The target is a TipAS antibiotic-recognition domain-containing protein from Eubacteriales, possibly a single domain of it.

Target sequence: MQAAHLEKRAERYLKLSRLAKETLSNLEGGNQMDKKDLFEGFDYEKMMEEQKQYEAEVKERWGNTEAYKESMTKTSKYTREDWERINEIQMKNLKDLCDLYRAKVSHDDPRVQEVVDSSRKFISDNFYECSLEALSGLGRMYVADNRFAAYYEKFAPGLASYYNNAIQYYCINKATP

Starting binder sequence: MKKSFFELAYEFLESQGFDLGSIESKSSEKEVERIFFALLFLAKLFGIEDEFLKSFEKFERES

Here is the predicted structure of the unmutated complex.
Amino acid sequence: MQAAHLEKRAERYLKLSRLAKETLSNLEGGNQMDKKDLFEGFDYEKMMEEQKQYEAEVKERWGNTEAYKESMTKTSKYTREDWERINEIQMKNLKDLCDLYRAKVSHDDPRVQEVVDSSRKFISDNFYECSLEALSGLGRMYVADNRFAAYYEKFAPGLASYYNNAIQYYCINKATP
Amino acid sequence: MKKSFFELAYEFLESQGFDLGSIESKSSEKEVERIFFALLFLAKLFGIEDEFLKSFEKFERES
């Protein structure tokens, strides 16, 4: 058990190191990011360690809320493979967005709007039905909160702002068909 | 005085830049709580759950 756990940890560190080297090379050389290389850094063990750290407190404090119950109804059954598949969907949406951004496609273009629609469905499928108001707020948070913004900025400078602009356009147009 | 989860989440999210003033009164409690958990879920996927919750706990202590 200890040996298998250490082996998985070592594999994760090697994967992250390779990704970091490729990311630096892409920034310095101006290389196009390969969809596989940029989007392989999912750290399931870290996610589970943090979840274990907070799981009891989150349930104790907020377990009676409808929002907690809705989230647990969908995610309590997820296996490692389910979480990896969910991350792949998220990474595909991010890669598609990043490719469109780097190609200088306007945030109101139907292709960009399809990515936003996919992101809304991703949220709805996995935790709660995502209203236009909630989606609009998430978009603003991605720019306003340094932690979430930093996540998007590692893929391309200005990506968080571009995504927020696309989200706001989507929400306005869906509210006024 | 102790604030409800809704009140803490509302104030926290506004302090982080979320404009909650456009949400209707009855659905806004439910909607605010949903948004908090969506952010927590995204923080899990992004590997920043610890940072997110510590920020909330600091906000709670200081409010």

All structures and binding effects here are a model's predictions, not measurements.

With p.Leu42Phe in its second helix, the binder is predicted to bind the target about as before. Leucine rests against target Tyr142, whereas phenylalanine meets Phe122 and Ile123. One hydrophobic contact seems to substitute for another, and the starting design remains the parent sequence.

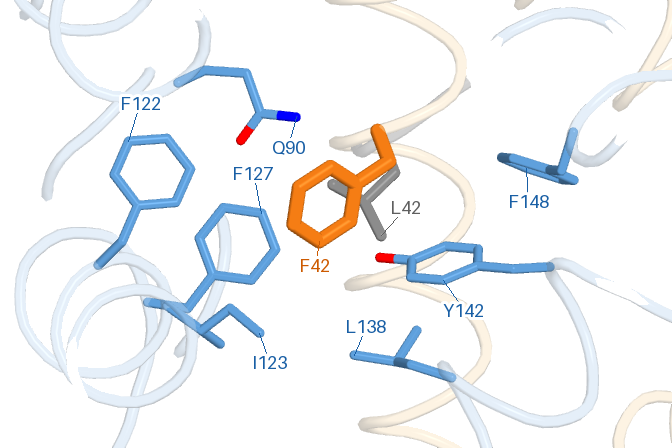
The p.Leu42Phe replacement near target Phe122, Ile123 and Tyr142, with the old side chain gray, the new one orange and target residues blue. In every panel, a dashed line is a polar contact in that particular model; the text goes by what most predictions agree on, which may be fewer bonds.

Think of p.Gly47Met/p.Asp50Met/p.Leu53Val as a large downgrade to predicted binding. In the parent, the backbone of loop residue Gly47 hydrogen-bonds to target Lys46. In the third helix, Asp50 hydrogen-bonds to target Tyr54, and Leu53 lies against target Tyr54 and Trp62. The variant cannot be placed reliably, so lost loop flexibility, hydrogen bonding and packing are all possible causes.

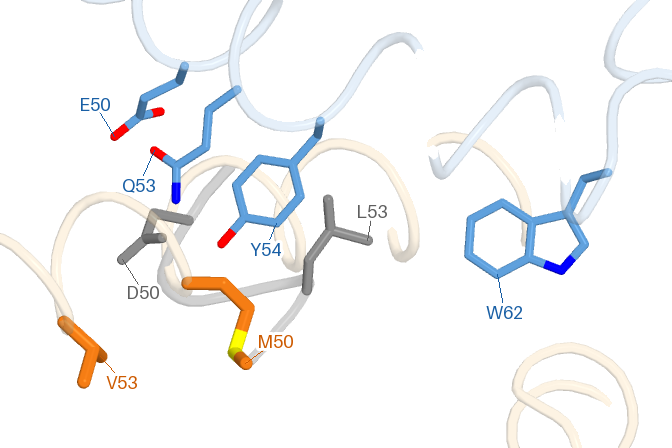
The p.Asp50Met/p.Leu53Val replacements, laid onto the parent's pose, near target Glu50, Tyr54 and Trp62.

For the binder in complex with the target, p.Arg34Lys/p.Ile35Met is computed to be roughly affinity-neutral. In the second helix, lysine preserves arginine's salt bridge to target Glu70 and contact with Tyr128, and adds Ala67. Methionine, like isoleucine, touches target Ala134. Conserving charge and hydrophobicity appears sufficient, and the parent stays.

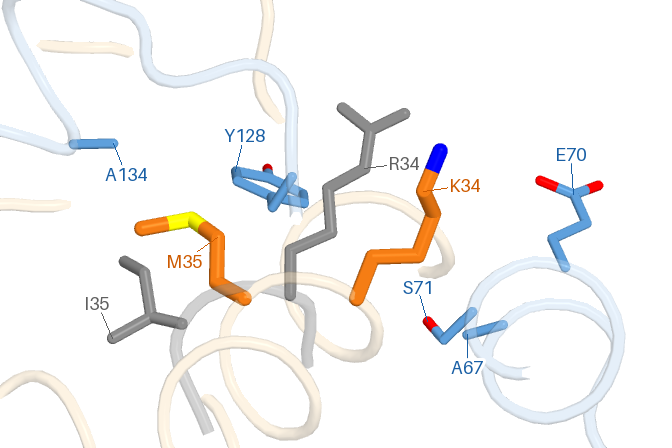
The p.Arg34Lys/p.Ile35Met replacements beside target Glu70, Tyr128 and Ala134.

The modelled interface after p.Phe36Glu is plausibly less stable. The second-helix phenylalanine lies against target Trp62, and the variant has no dependable bound position. A carboxylate is probably a poor substitute for a ring in these nonpolar surroundings.

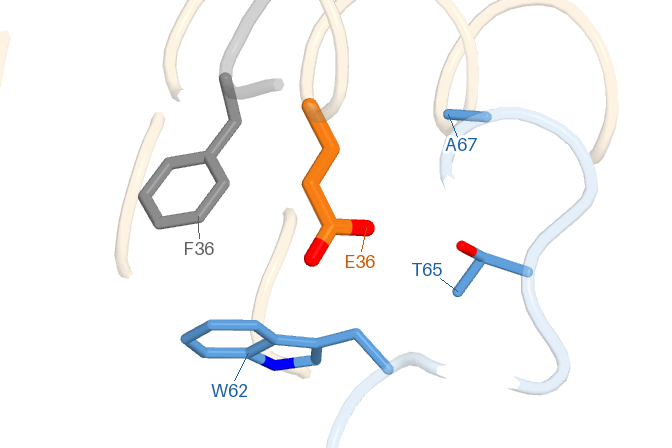
The p.Phe36Glu replacement, laid onto the parent's pose, near target Trp62, Thr65 and Ala67.

With p.Phe46Lys, the binder is predicted to bind more readily. At the end of the second helix, phenylalanine contacts target Phe148, Tyr151 and Tyr152. Lysine still lies along the first two, but also hydrogen-bonds to target Gln90 and Tyr152. The site seems to suit a long hydrocarbon stem with a polar tip. This variant becomes the parent sequence.

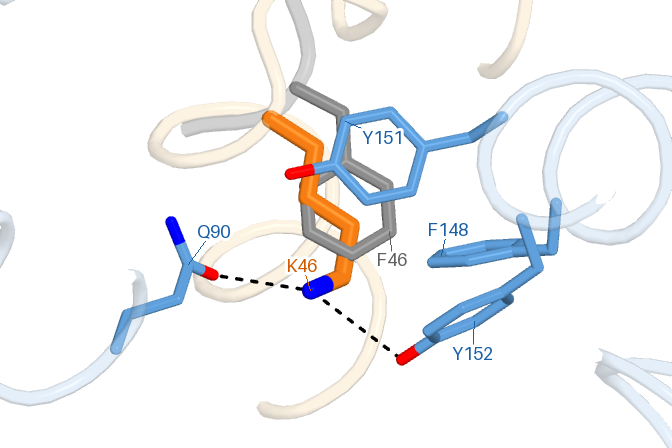
The p.Phe46Lys replacement among target Gln90, Phe148, Tyr151 and Tyr152.

Consider p.Glu33Lys a downgrade to expected binding. This second-helix glutamate only grazes target Thr65 and Ala67, yet the variant's placement becomes uncertain. The contacts do not explain the cost of reversing this charge.

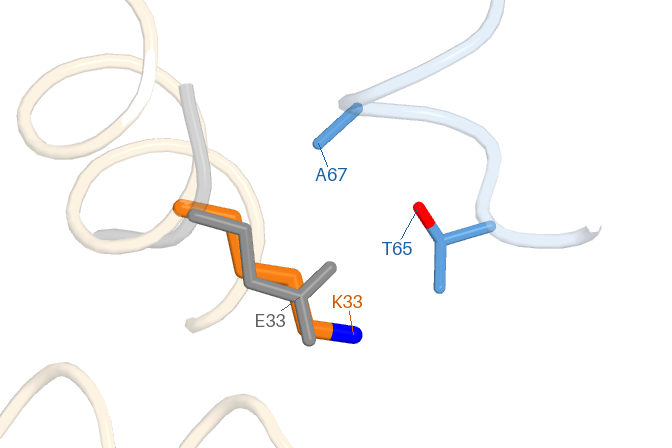
The p.Glu33Lys replacement near target Thr65 and Ala67.

In the modelled complex, p.Phe52Lys is a strongly affinity-reducing change. Phe52, in the third helix, leans on target Phe148, and no reliable arrangement emerges with lysine. Losing the aromatic contact and bringing a positive charge near target Arg147 could both contribute. The exchange that helps at binder position 46 therefore does not transfer here.

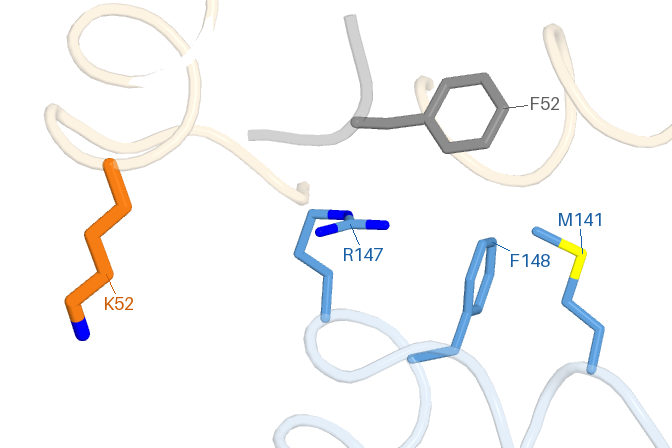
The p.Phe52Lys replacement, laid onto the parent's pose, near target Met141, Arg147 and Phe148.

The predicted interface after p.Gln16Thr is about as stable as before. This first-helix position trades contact with target Met141 for Asp145, suggesting some tolerance among neutral polar side chains. The parent keeps glutamine.

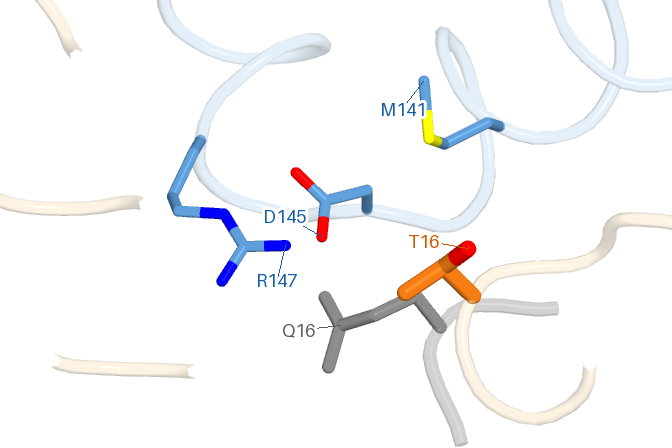
The p.Gln16Thr replacement near target Met141, Asp145 and Arg147.

Carrying p.Lys46Asn/p.Ile48Gly, the binder is expected to bind less readily. Asparagine keeps the hydrogen bond to target Gln90 and contact with Tyr151, but no longer reaches Tyr152 or Phe148. Early in the third helix, glycine gives up isoleucine's contacts with target Arg147 and Phe148 and only brushes Glu50. Both replacements withdraw from target Phe148, and either could be responsible.

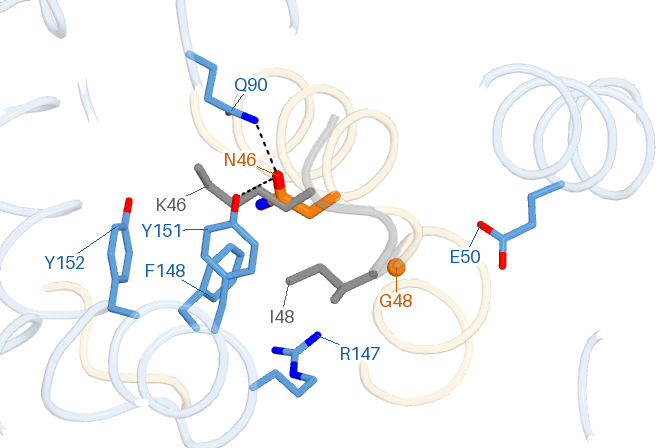
The p.Lys46Asn/p.Ile48Gly replacements near target Gln90, Arg147, Phe148 and Tyr152.

Think of p.Glu31Asp/p.Lys46Val/p.Asp50Glu as a major downgrade to predicted binding. The parent's Glu31, in the second helix, hydrogen-bonds to target Ser131, its Lys46 to target Gln90 and Tyr152, and its Asp50 to target Tyr54. Valine cannot make side-chain hydrogen bonds, and both acids change length. Without a trustworthy bound structure, these effects cannot be separated.

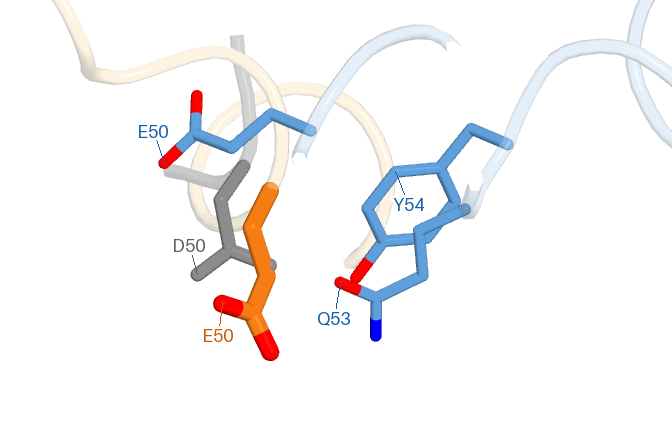
The p.Asp50Glu replacement near target Glu50, Gln53 and Tyr54.

For the bound complex, p.Glu51Asp/p.Glu57Leu/p.Glu60Ala is predicted to enhance affinity. All three sit in the third helix. Asp51 stays against target Arg147. Binder Glu57 lies close to the target's own Glu57, and leucine removes this pairing of like charges while contacting that residue, Tyr54 and Trp62. Ala60 exchanges a salt bridge to target Arg61 for contact with Trp62.

Elsewhere, binder Lys44 gains a salt bridge to target Glu55, and Trp62 on the target gains binder Leu8 as a neighbour while losing Phe36 and Phe37. Less repulsion and new nonpolar packing plausibly explain the gain, though no replacement is isolated. All three enter the parent sequence.

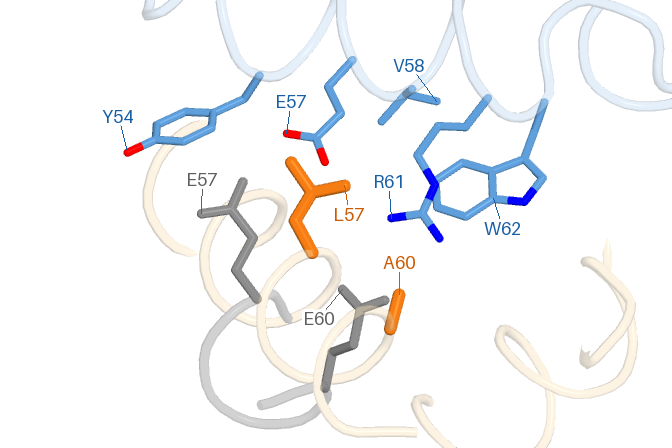
The p.Glu57Leu/p.Glu60Ala replacements near target Tyr54, Glu57, Arg61 and Trp62.

The modelled interface after p.Phe37Ile/p.Leu42Phe/p.Glu49Lys is much less stable. In the second helix, Ile37 keeps target Ala67 but loses Tyr68 and Ser71, while Phe42 makes firmer contacts than leucine, with target Phe122, Ile123 and Phe148. In the third, Lys49 trades an unfavorable approach to target Glu55 for a salt bridge to Glu50, but binder Lys44 loses its bridge to target Glu55. Since p.Leu42Phe alone is neutral in the starting design, suspicion falls more on the other two.

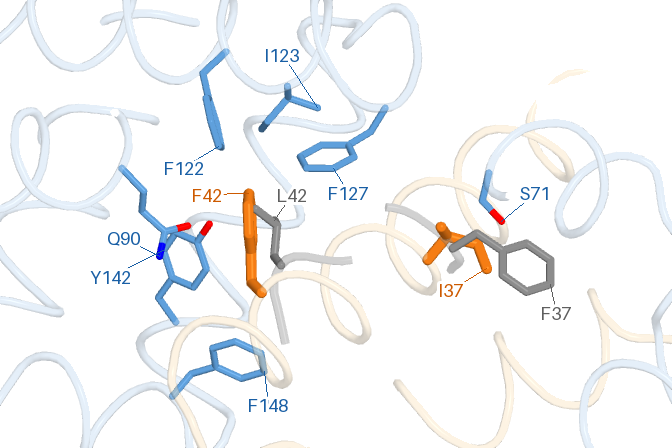
The p.Phe37Ile/p.Leu42Phe replacements near target Ser71, Phe122, Ile123 and Phe148.

With p.Lys44Met/p.Glu49Pro, the binder is predicted to bind far less readily. In the second helix, methionine keeps target Met47 and adds Gln51, but loses Trp83 and the Glu55 salt bridge. Proline moves from target Glu55 to Glu50, and binder residues 50, 52 and 53 also shed contacts. The missing charge, a disturbed third helix, or both may be the cause.

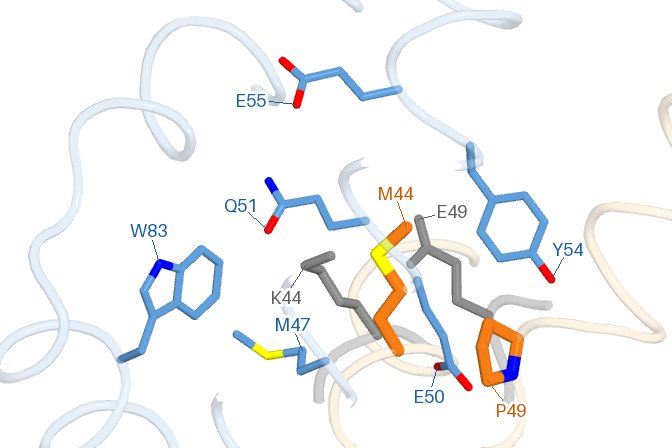
The p.Lys44Met/p.Glu49Pro replacements near target Met47, Glu50, Glu55 and Trp83.

Regard p.Ile23His/p.Ala38Phe/p.Leu45Ser as a downgrade to computed binding. Loop residue 23 loses its contact with target Glu133. In the second helix, Phe38 extends beyond target Phe127 to Ile123, Tyr128, Cys130, Ala134 and Leu138. Ser45 hydrogen-bonds to target Gln90 but abandons leucine's contacts with Trp83, Ile86 and Phe122. Uncovering that hydrophobic patch may outweigh the new contacts, although the larger ring could also crowd the interface.

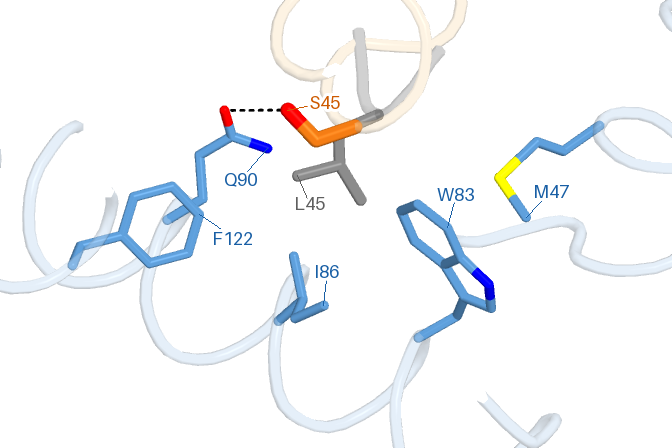
The p.Leu45Ser replacement near target Trp83, Ile86, Gln90 and Phe122.

For the binder in complex with the target, p.Leu39Val/p.Phe41Gln is predicted to be strongly affinity-enhancing. Both lie in the second helix. Valine keeps target Met141 and Phe148 but releases Leu138. Glutamine keeps target Thr75 and Phe127 but leaves Trp83, Phe122 and Asn126. Binder Phe18 gains contact with target Ala134. These mostly reduced contacts do not explain the gain; perhaps slimmer side chains let the helix settle better. The pair joins the parent sequence.

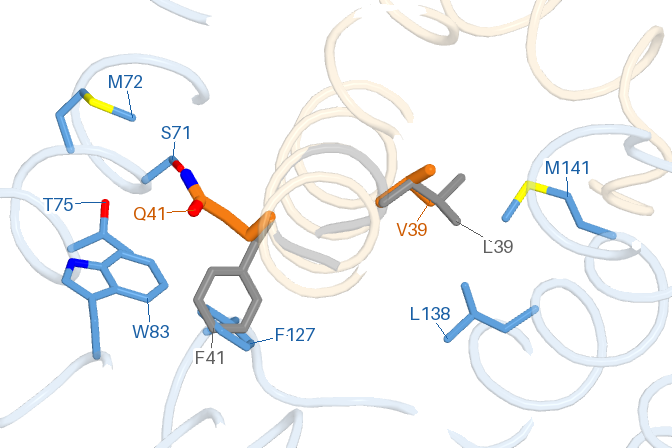
The p.Leu39Val/p.Phe41Gln replacements near target Thr75, Phe127, Leu138 and Met141.

The interface after p.Phe52Pro/p.Leu57Ala is expected to be far less stable. Proline scarcely reaches phenylalanine's partners, target Arg147 and Phe148, and may distort the third helix. Alanine loses target Tyr54 and Trp62 and only skims Glu57. Both thin the hydrophobic packing, consistent with the earlier cost of replacing binder Phe52 alone.

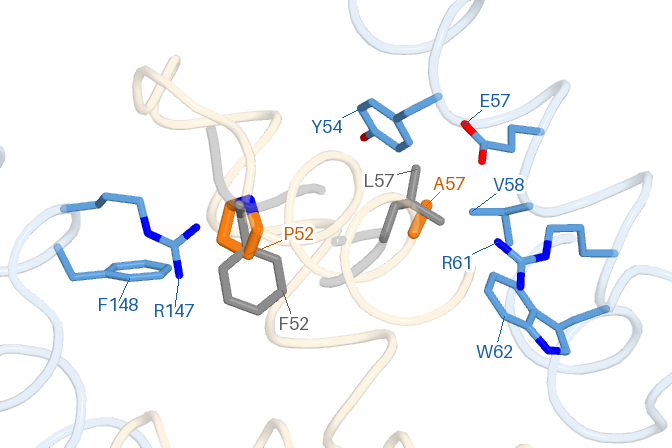
The p.Phe52Pro/p.Leu57Ala replacements near target Tyr54, Trp62, Arg147 and Phe148.

Bearing p.Phe18Ala/p.Leu42Ile, the binder is predicted to bind much less readily. Phe18, in the loop after the first helix, spans target Ala134, Gly137, Leu138 and Met141, while alanine touches only Gly137. Ile42 retains target Ile123 and Leu138 but loses Phe127. The missing ring is a likely cause, though isoleucine's different branching may matter too.

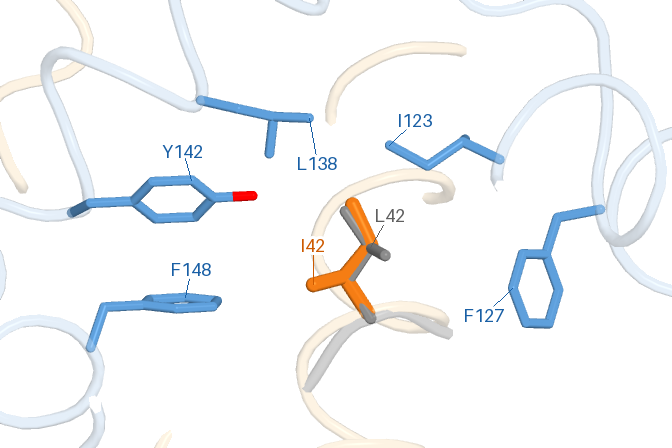
The p.Leu42Ile replacement near target Ile123, Phe127 and Leu138.

Think of p.Asp51Asn/p.Leu53Gln/p.Lys54Asp, all in the third helix, as a steep downgrade to predicted binding. Asn51 adds a backbone hydrogen bond to target Arg147 but removes the complementary charge. Gln53 keeps target Tyr54 while losing Glu55 and Val58. Asp54, like lysine, touches target Tyr54, but brings negative charge to an already acidic region. Poorer packing and charge matching may both contribute.

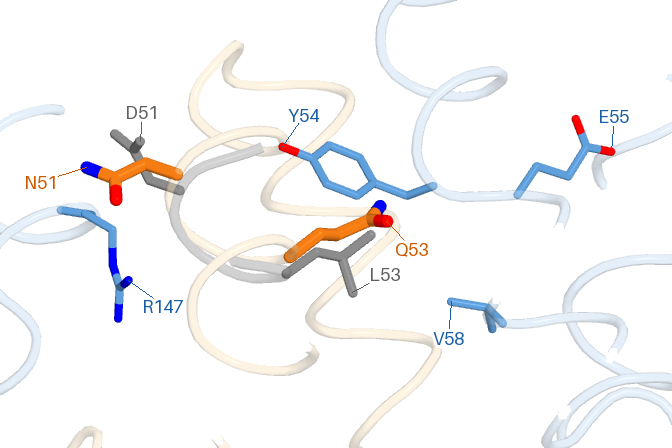
The p.Asp51Asn/p.Leu53Gln replacements near target Tyr54, Glu55, Val58 and Arg147.

In the modelled complex, p.Phe5Asp/p.Phe18Leu sharply reduces affinity. In the first helix, aspartate puts a charge where phenylalanine meets target Trp62, and also touches Arg61. Leu18, like alanine before it, retains only target Gly137. This hints that the site needs a broad ring, although neither replacement at position 18 is tested alone.

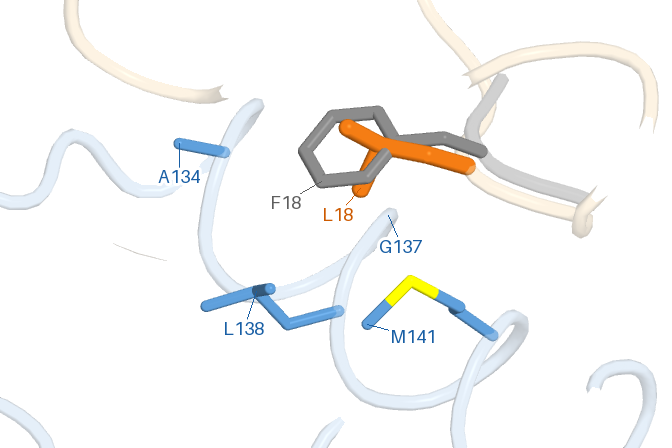
The p.Phe18Leu replacement near target Ala134, Gly137, Leu138 and Met141.

The best design carries p.Leu39Val/p.Phe41Gln/p.Phe46Lys/p.Glu51Asp/p.Glu57Leu/p.Glu60Ala. It is predicted to bind far better than the starting design, with a confidently modelled interface.

Final binder sequence: MKKSFFELAYEFLESQGFDLGSIESKSSEKEVERIFFAVLQLAKLKGIEDDFLKSFLKFARES

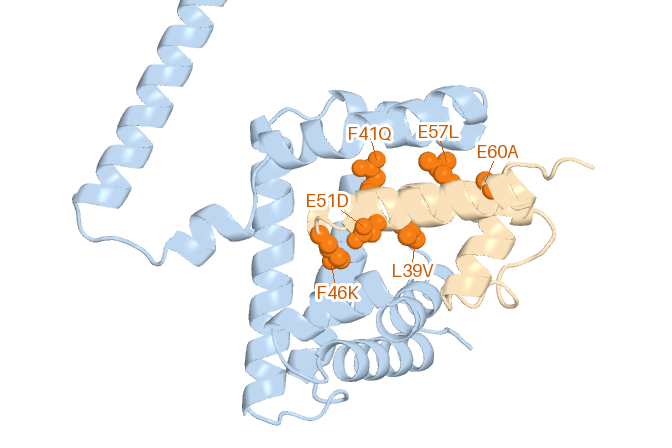
The final complex, with the target pale blue, the binder pale orange and side chains differing from the start as orange spheres.

The predictions favor a largely hydrophobic interface with well-placed polar groups. Single replacements give the clearest evidence: binder position 46 prefers lysine, reaching target Gln90 and Tyr152, while positions 36 and 52 prefer phenylalanine to the charged residues tried. Position 33 prefers glutamate to lysine.

Combined replacements suggest keeping binder Phe18 over target Ala134 to Met141, Phe37 against target Tyr68, and Leu45 against target Trp83 and Phe122. Target Tyr54 and Trp62 seem best served by nonpolar side chains at binder positions 5, 53, 57 and 60. Binder Lys44 and Asp51 offer complementary charges to target Glu55 and Arg147, and the slimmer Val39 and Gln41 are favored as a pair.

Conservative changes appear tolerated at binder positions 16, 34 and 35, as does phenylalanine alone at 42. The predictions discourage prolines in the third helix, an acid facing target Glu57, and stripping away the hydrophobic side chains around target Phe148. More contacts or an extra salt bridge do not by themselves improve predicted binding.